# Design review: a nanobody against a Vibrio DUF413 protein

## The starting design

The starting design was a 124-residue nanobody (VHH) that could not be placed on its target with any confidence. That target was a DUF413 domain-containing protein from Vibrio, possibly just one domain of it.

Target sequence: MSDIEVRVGQKRFFDNKKFPRGFGKSGDFTLVEADLLTTYGETLNSLQHGELEPENSEEKHFLKVLENPGKAKTKLEKVWLKYHKIAYGRRTFHTLHTMSKQSEDEESDDVVTIDDE

Starting nanobody: EVQLVESGGGVVQPGRSLRLSCAASGFTLSDAAMHWVRQAPGKGLEWIGNIARDGNTNYNPSLKSLVTISRDDSTNTLYLQMNSLRAEDTAIYYCAKRRIIIPGRPGGSYYDYWGKGTLVTVSS

Co-folded model of the target and the binder:
């Protein structure tokens, strides 16, 4: 069966900080991708943080994919990696830097409106 | 630096209960998933269970009715309560900190820190 063996999350997965309108309305994900994140994301997040132990081969493979993204096989794995790259890729630089303002947060035109000078 | 120190092991009679402790330093226990694992003489590692960052617990189904994991955030201490002990529960018990897996960053072991373990001997 091509059914997803990864356990459905006990609750729907959201990221209100990075995607305040939800995954489907962000422009980053198709409806199918957003549904996958919402349905399985809690399980995947718990596996990634070691809060849930893998119970089947797909869950075990998911952990290997985290260590080596080039081994991603399933749409679910690829969507999780895509989510992680969009949500955290730019912030990783900023947590290592002295609060660098290279993020899109500082691209705002507010800074460009320095009319006093 | 991270350190984990288990205590509370010893010789205990069958049918009795025992509470193990794991004192953590160098990090806040509620920032990571914490696990209990045991190794009986001559056998491999057996996962007992964990406690998530939010306090939710998960257990090995074969042990679920016999054990309880808890955490005291004010003392940064992890606990394992074991009930109705049997000879088969004789093992070295370890607490372990789960490494957080960051995609694209090859990591080390599944657990990044272990305690040295505490021996529990269940003997009549």
């Amino acid at each position: 069966m091509s059914d997803i063996e990864v356990r459905v999350g006990q609750k729907r997965f959201f990221d209100n900080k990075k995607f305040p309108r939800g995954f489907g309305k962000s422009g980053d994900f198709t409806l199918v991708e957003a549904d996958l994140l919402t349905t399985y994301g809690e399980t995947l997040n718990s596996l990634q943080h070691g809060e849930l132990e893998p119970e089947n081969s797909e869950e075990k493979h998911f952990l290997k994919v985290l260590e080596n993204p080039g081994k991603a096989k399933t749409k679910l794995e690829k969507v999780w990696l895509k989510y992680h790259k969009i949500a955290y890729g730019r912030r990783t630089f900023h947590t290592l830097h002295t609060m660098s303002k290279q993020s899109e947060d500082e691209e705002s035109d507010d800074v460009v409106t320095i009319d006093d000078e | 630096e991270v350190q984990l120190v288990e205590s509370g092991g010893g010789v205990v009679q069958p049918g009795r209960s025992l509470r193990l402790s794991c004192a953590a330093s160098g990090f806040t226990l509620s920032d990571a998933a914490m696990h209990w694992v045991r190794q009986a003489p001559g056998k491999g590692l057996e996962w007992i269970g964990n406690i998530a960052r939010d306090g939710n617990t998960n257990y090995n189904p074969s042990l679920k009715s016999l054990v309880t994991i808890s955490r005291d955030d004010s003392t940064n201490t992890l606990y394992l309560q074991m009930n109705s002990l049997r000879a088969e529960d004789t093992a070295i018990y370890y607490c372990a900190k789960r490494r957080i897996i960051i995609p694209g960053r090859p990591g080390g072991s599944y657990y990044d820190y272990w305690g040295k373990g505490t021996l529990v001997t269940v003997s009549s």

All structures and effects on binding here are a prediction model's presumably reasonable guesses, and none was measured. Residues are numbered sequentially along each chain, not by an antibody scheme. At each step, a script made one or more replacements in the incumbent, the best binder so far, and the result was compared with that incumbent.

## The binder's CDR2 and CDR3 loops

Step 1 made Arg99Leu in CDR3, and predicted affinity fell. A positively charged side chain gave way to a hydrophobic one, but neither version had a reliable pose, so no particular contact could be blamed. Arginine stayed.

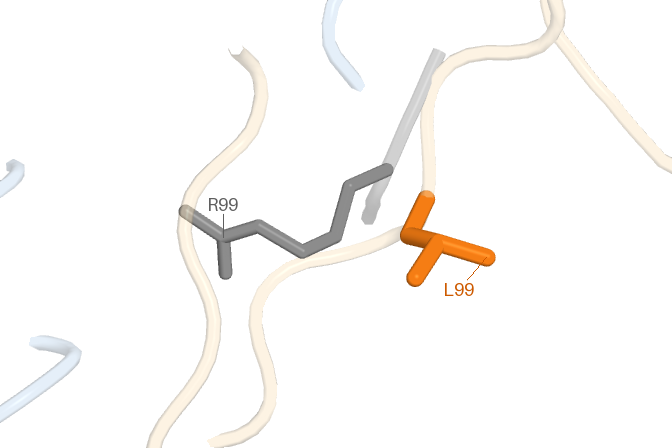
Arg99Leu is shown with the old binder laid onto the new pose, the old side chain gray and the new one orange; target residues, blue in the close-ups, are too distant to appear here. In every panel, a dashed line is a polar contact in that particular model; the description keeps to bonds found in a majority of the models.

Step 2 paired Asn50Asp in CDR2 with Gly104Arg in CDR3 and was inferior by the score. It added a charge to each loop and removed a flexible glycine. The binder's placement remained uncertain, the two effects could not be separated, and both replacements were dropped.

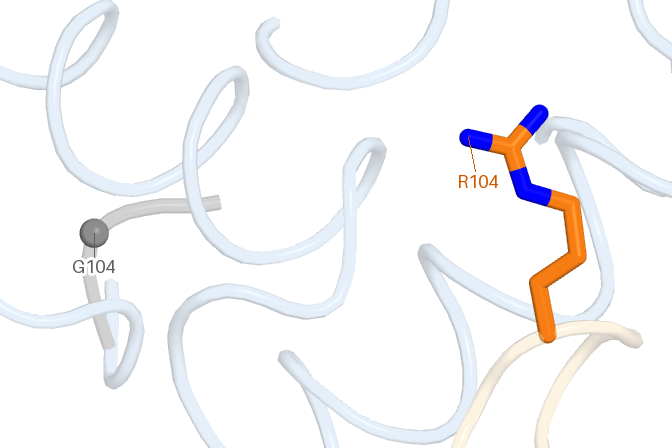
Gly104Arg is shown with the old binder laid onto the new pose and no target residue near enough to draw.

In step 3, Asn58Tyr in CDR2 left predicted affinity about the same. Exchanging a small amide for a large aromatic ring did not settle the binder on the target, and the starting design remained the incumbent.

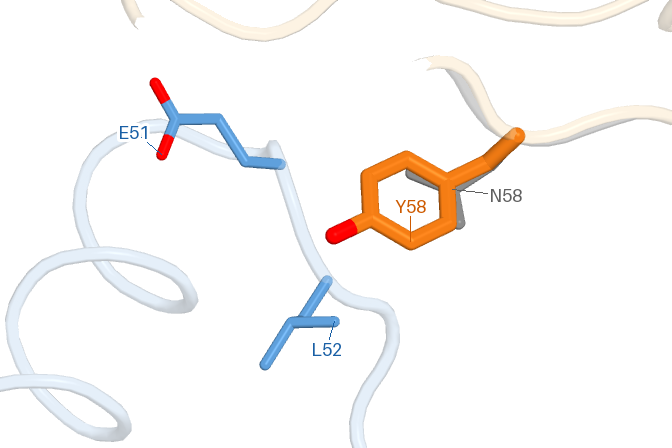
Asn58Tyr is shown with target Glu51 and Leu52, the old binder laid onto the new pose.

Pro106Lys in CDR3, step 4, made no appreciable difference to the score. Lysine brought a positive charge and more backbone freedom than proline allows, yet no dependable pose emerged, and it was not kept.

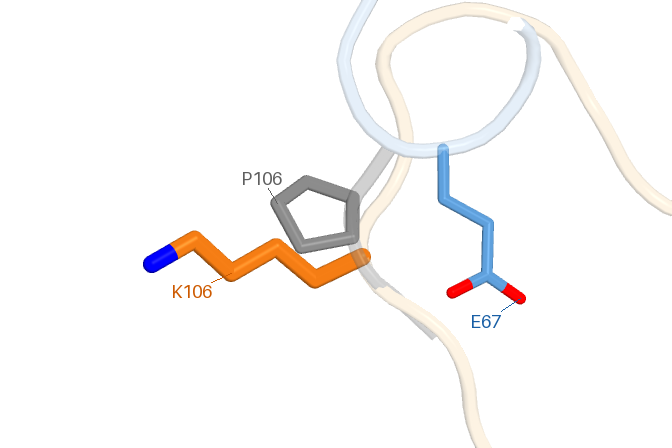
Pro106Lys is shown with target Glu67.

Step 5 combined Ile101Leu, Pro103Asn and Pro106Ile in CDR3, for a predicted loss. Removing two prolines may have loosened the loop, although there were no trustworthy contacts to check that idea against. All three were discarded.

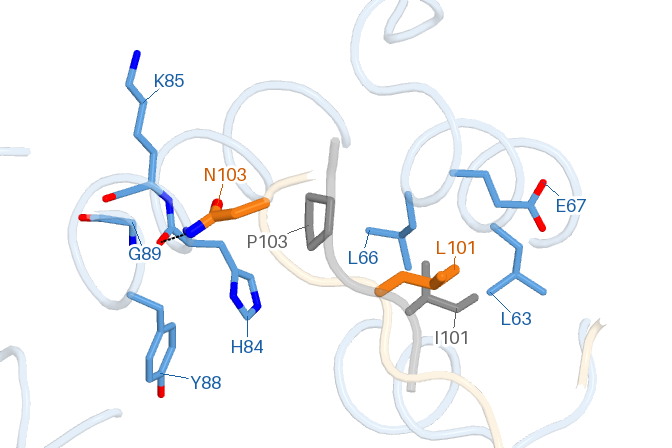
Ile101Leu and Pro103Asn are shown with target residues including Leu63, Leu66, Glu67 and His84.

With Arg53Ile in CDR2, step 6, predicted affinity fell. Isoleucine has neither arginine's charge nor its side-chain hydrogen bond donors, so polar chemistry may have mattered here. The pose was too uncertain to identify a partner, and arginine was retained.

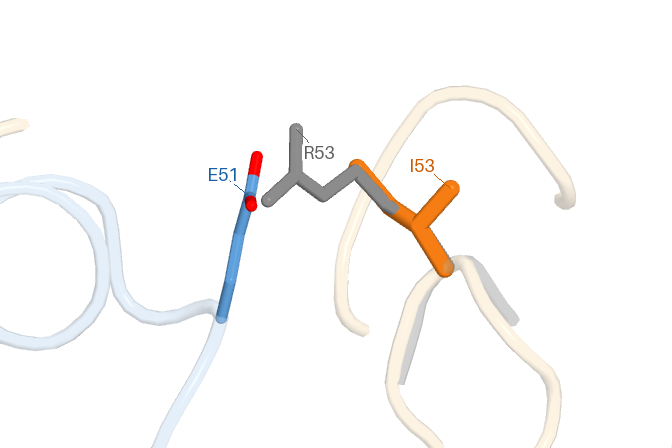
Arg53Ile is shown with target Glu51, the old binder laid onto the new pose.

Step 7 introduced Asn58Met in CDR2 and Pro103Trp in CDR3, and proved inferior by the score. The added hydrophobic bulk produced no convincing placement, leaving the loss unexplained. Neither replacement was carried forward.

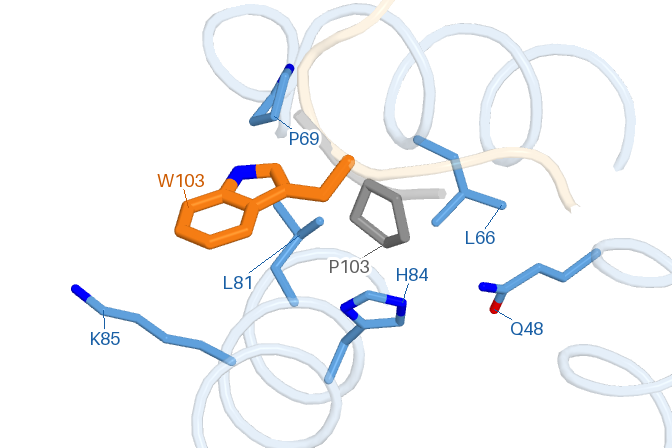
Pro103Trp is shown with target residues including Leu66, Pro69, Leu81 and His84.

## CDR3 positions 100 to 103

Step 8 made Ile100Tyr, and predicted affinity rose. The binder now had a credible pose, in which its Tyr100 lay against target Gln48 and His49 and hydrogen-bonded to target Gln48 and His84, all in helices. Tyrosine offers a flat ring and a polar hydroxyl, which plausibly suited these amide and imidazole side chains better than isoleucine's plain hydrocarbon. This design became the incumbent.

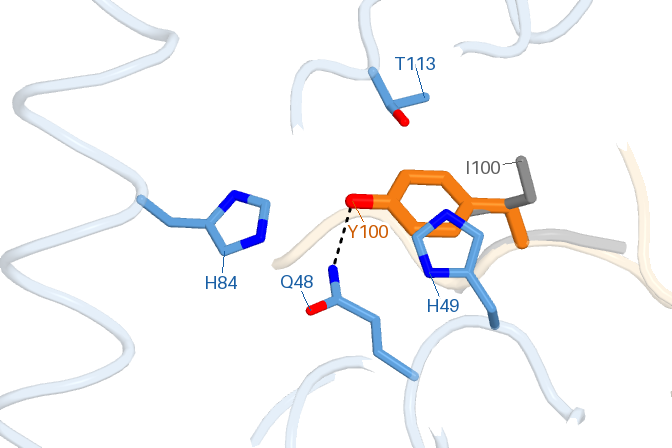
Ile100Tyr is shown with target Gln48, His49, His84 and Thr113, the old binder laid onto the new pose.

Step 9, Pro103Ile, was level with the incumbent by the score. Isoleucine rested on the same largely hydrophobic patch as proline had, formed by target Leu66, Leu81 and His84. The pose shifted, however, breaking hydrogen bonds from binder Asn58 to the backbone of target Glu51 and from the backbone of binder Gly107 to target Glu67. Those losses may have offset any benefit in packing. Proline stayed.

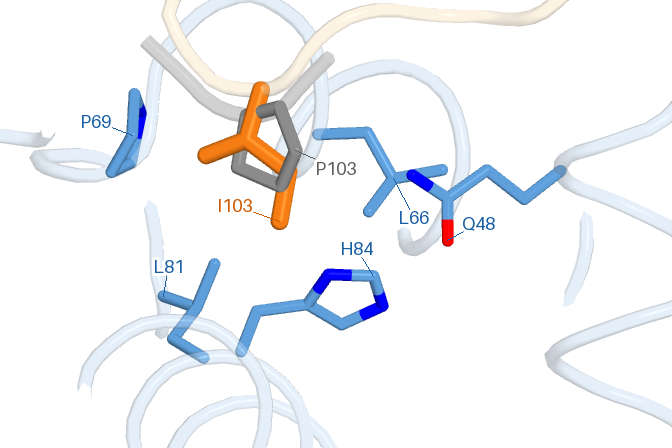
Pro103Ile is shown with target Gln48, Leu66, Pro69, Leu81 and His84.

Tyr100Glu, step 10, brought a predicted loss. Where tyrosine had engaged target Gln48, His49 and His84, glutamate left the binder without a reliable pose. A flexible, charged hydrogen bond acceptor was apparently no substitute for the ring and its hydroxyl, and tyrosine was kept.

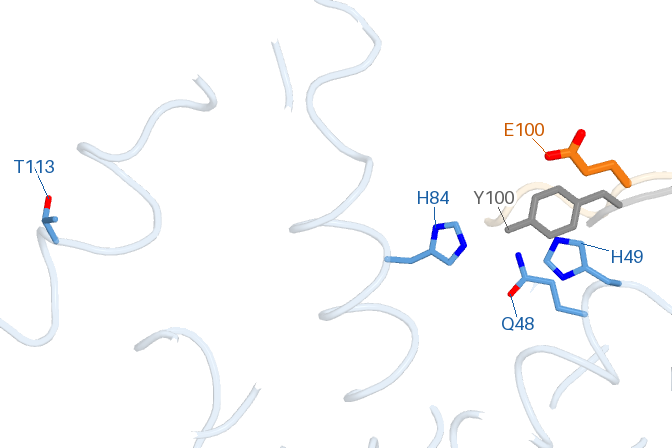
Tyr100Glu is shown with target Gln48, His49, His84 and Thr113.

Step 11 combined Ile102Glu with Pro103Ile, and predicted affinity rose sharply. The pose shifted, but binder position 102 only grazed target Leu66 before and after, while position 103 remained against target Leu66, Leu81 and His84. Because Pro103Ile alone had been neutral in the same incumbent, the gain pointed to binder Glu102, acting either alone or together with Ile103. Glutamate may have suited a position at the interface's edge better than a hydrophobic residue, but the contacts did not explain so large an effect. Both replacements were carried forward.

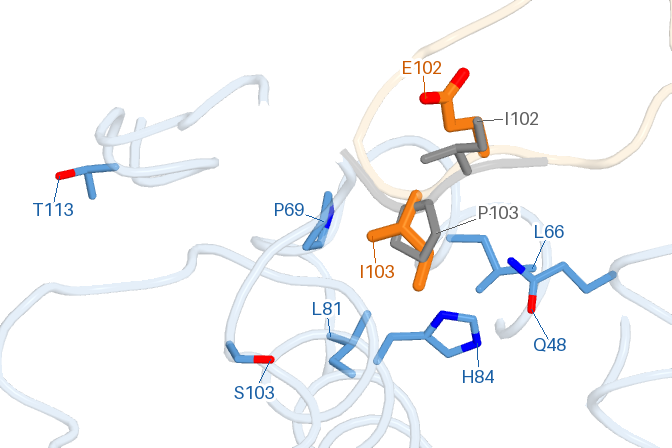
Pro103Ile and Ile102Glu are shown with target residues including Leu66, Pro69, Leu81 and His84.

## Binder position 50 and the surrounding loops

Step 12 made Leu29Ile in CDR1, Asn50Arg in CDR2 and Ile103Leu in CDR3, and was superior by the score. Binder position 29 had no consistent target contact in either form. Binder Asn50 had hydrogen-bonded to the backbone of target Glu51, whereas arginine merely brushed target Gly50 and Glu51. Binder Leu103 covered the same patch as isoleucine had.

Elsewhere, binder His35 and Asn58 lost their hydrogen bonds to the backbones of target Gly50 and Glu51, respectively, and binder Ala52 came away from target Glu51. The contacts therefore offered no clear reason for the gain. Leucine's different branching may have fitted the hydrophobic patch better, but no single replacement could be credited. All three entered the incumbent.

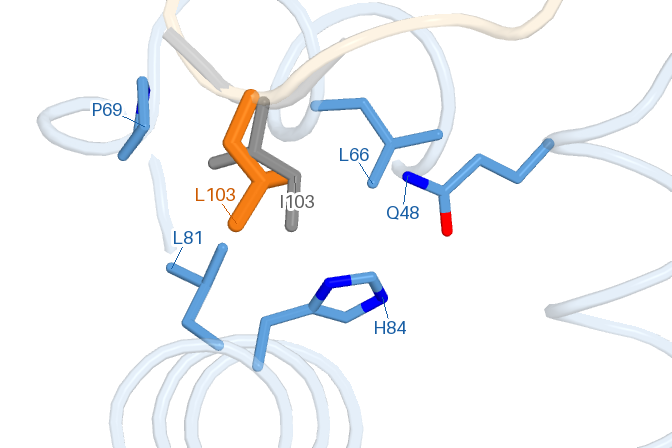
Ile103Leu is shown with target Gln48, Leu66, Pro69, Leu81 and His84.

Step 13 applied Arg50Asn, Tyr100Ile and Leu103Ile, with a large predicted loss. Binder Asn50 hydrogen-bonded to the backbones of target Gly50 and Glu51, the contacts of binder His35, Ala52 and Asn58 returned, and Ile103 kept leucine's partners. Binder Ile100, however, leaned only on target His49, giving up both packing and hydrogen bonding with target Gln48. Losing tyrosine was a likely cause, in keeping with step 8, though this step did not isolate it. The incumbent stood.

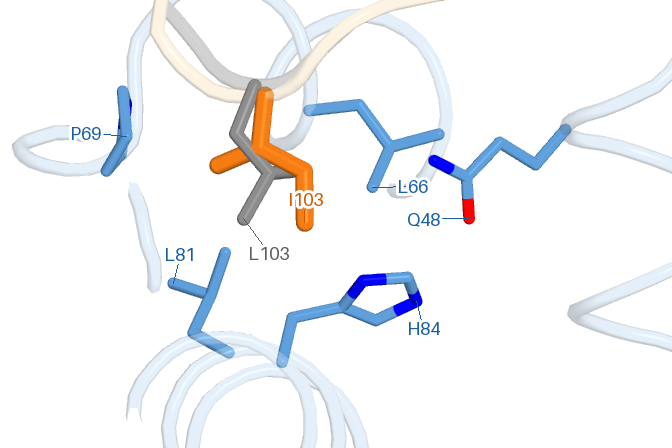
Leu103Ile is shown with target Gln48, Leu66, Pro69, Leu81 and His84.

In step 14, Pro106Asn in CDR3 made predicted affinity fall steeply. Both residues only skimmed target Glu67, but further away binder Arg53 lost its hydrogen bond to target His49, while binder Ala52 gained packing against target Glu51. Proline may have held CDR3 in a shape that supported the wider interface. Any such role seemed to depend on the background or the substitute, since lysine had been tolerated here in the starting design. Proline was retained.

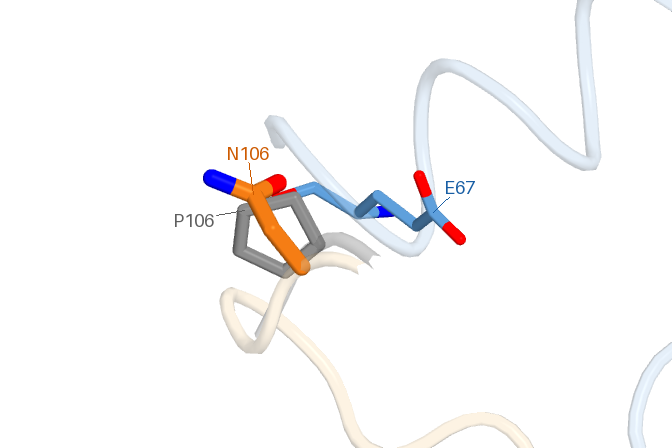
Pro106Asn is shown with target Glu67.

Arg50Tyr in CDR2, step 15, left predicted affinity essentially unchanged. The pose shifted, and arginine's glancing contact with target Gly50 and Glu51 became an equally light touch on Glu51 alone. That an uncharged ring served about as well suggested that arginine's charge contributed little here. The incumbent kept Arg50.

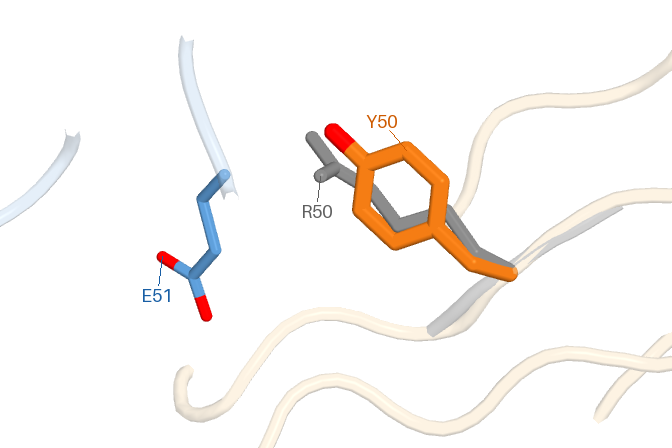
Arg50Tyr is shown with target Glu51, the old binder laid onto the new pose.

## The target's Gln48 to Glu51 segment

Step 16, Tyr100Phe in CDR3, was inferior by the score. Phenylalanine still lay against target Gln48 and His49, and binder Ala52 gained contact with target Glu51, but the hydrogen bond to target Gln48 disappeared. Since the two side chains differ only by a hydroxyl, this was the cleanest evidence that the hydroxyl mattered, probably through that bond. Tyrosine stayed.

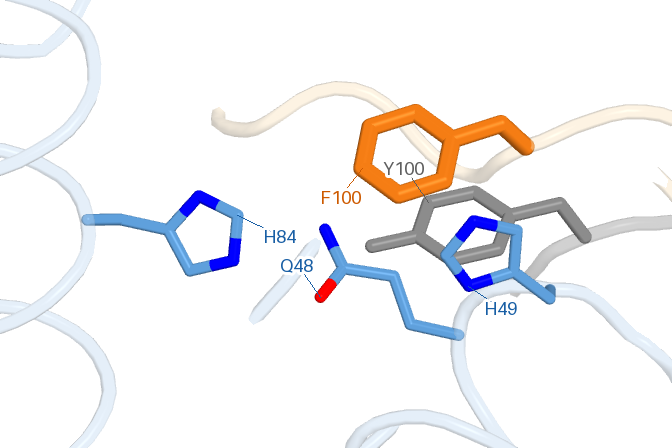
Tyr100Phe is shown with target Gln48, His49 and His84.

Step 17 joined Arg53Thr in CDR2 with Arg98Asn and Ile101Met in CDR3, and the predicted loss was large. In the incumbent, binder Arg53 lay along target His49 and Glu51, hydrogen-bonding to the first and forming a salt bridge and a backbone hydrogen bond with the second. Binder Arg98 rested on target Gly50 and bonded to its backbone. Binder Ile101 touched target Leu66 while its backbone bonded to target Gln48.

After the replacements, the binder could no longer be placed reliably. Threonine and asparagine lack arginine's reach and charge, and methionine is more flexible than isoleucine, so any of the three could have contributed. None was kept.

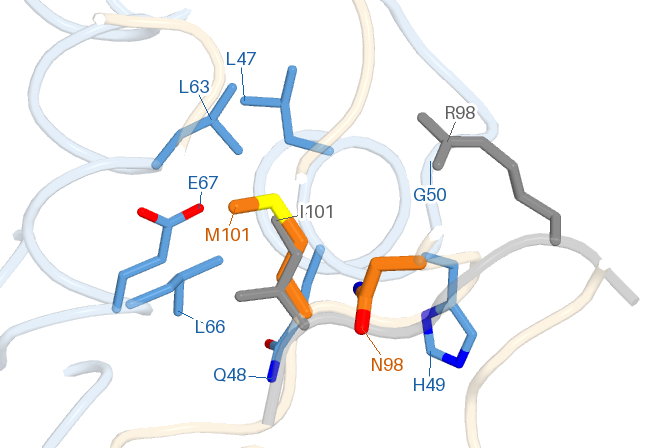
Ile101Met and Arg98Asn are shown with target residues including Gln48, His49, Gly50 and Leu66.

## The whole interface

The best design overall came from step 12. It carried Leu29Ile, Asn50Arg, Ile100Tyr, Ile102Glu and Pro103Leu relative to the start, with far higher predicted affinity and a confidently modelled interface.

Final nanobody: EVQLVESGGGVVQPGRSLRLSCAASGFTISDAAMHWVRQAPGKGLEWIGRIARDGNTNYNPSLKSLVTISRDDSTNTLYLQMNSLRAEDTAIYYCAKRRYIELGRPGGSYYDYWGKGTLVTVSS

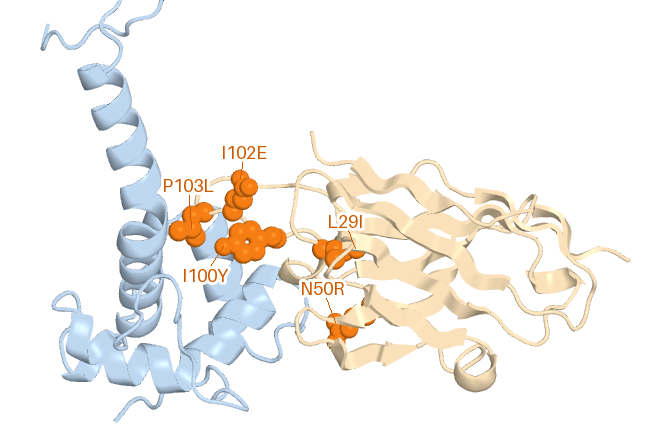
The final complex is shown with the target pale blue, the binder pale orange and the side chains that differ from the start as orange spheres.

The predictions favored a binder that engaged both the target's Gln48 to Glu51 segment, where a helix runs into a loop, and its Leu66, Leu81 and His84 patch. Binder position 100 did best with tyrosine, supplying a ring for packing and a hydroxyl for target Gln48. The long, positive side chains of binder Arg53 and Arg98 reached target His49, Gly50 and Glu51, although Arg98 was never tested alone. Binder Ala33 also sat against target Glu51, and binder Arg99 formed a salt bridge with target Glu67.

On the hydrophobic patch, the favored design used medium-sized aliphatic side chains, binder Ile101 and Leu103, with the backbone of binder Gly104 bonded to that of target Leu66. The predictions also favored binder Glu102, alongside an aliphatic residue at 103, and Pro106, despite their scant direct contact. Binder position 50 accepted arginine or tyrosine.

The predictions argued against isoleucine, glutamate or phenylalanine at binder position 100, aliphatic replacements for Arg53 or Arg99, and asparagine at 106. They also gave no reason to chase extra hydrogen bonds to the backbone of target Gly50 and Glu51 at the expense of the binder's hold on target Gln48.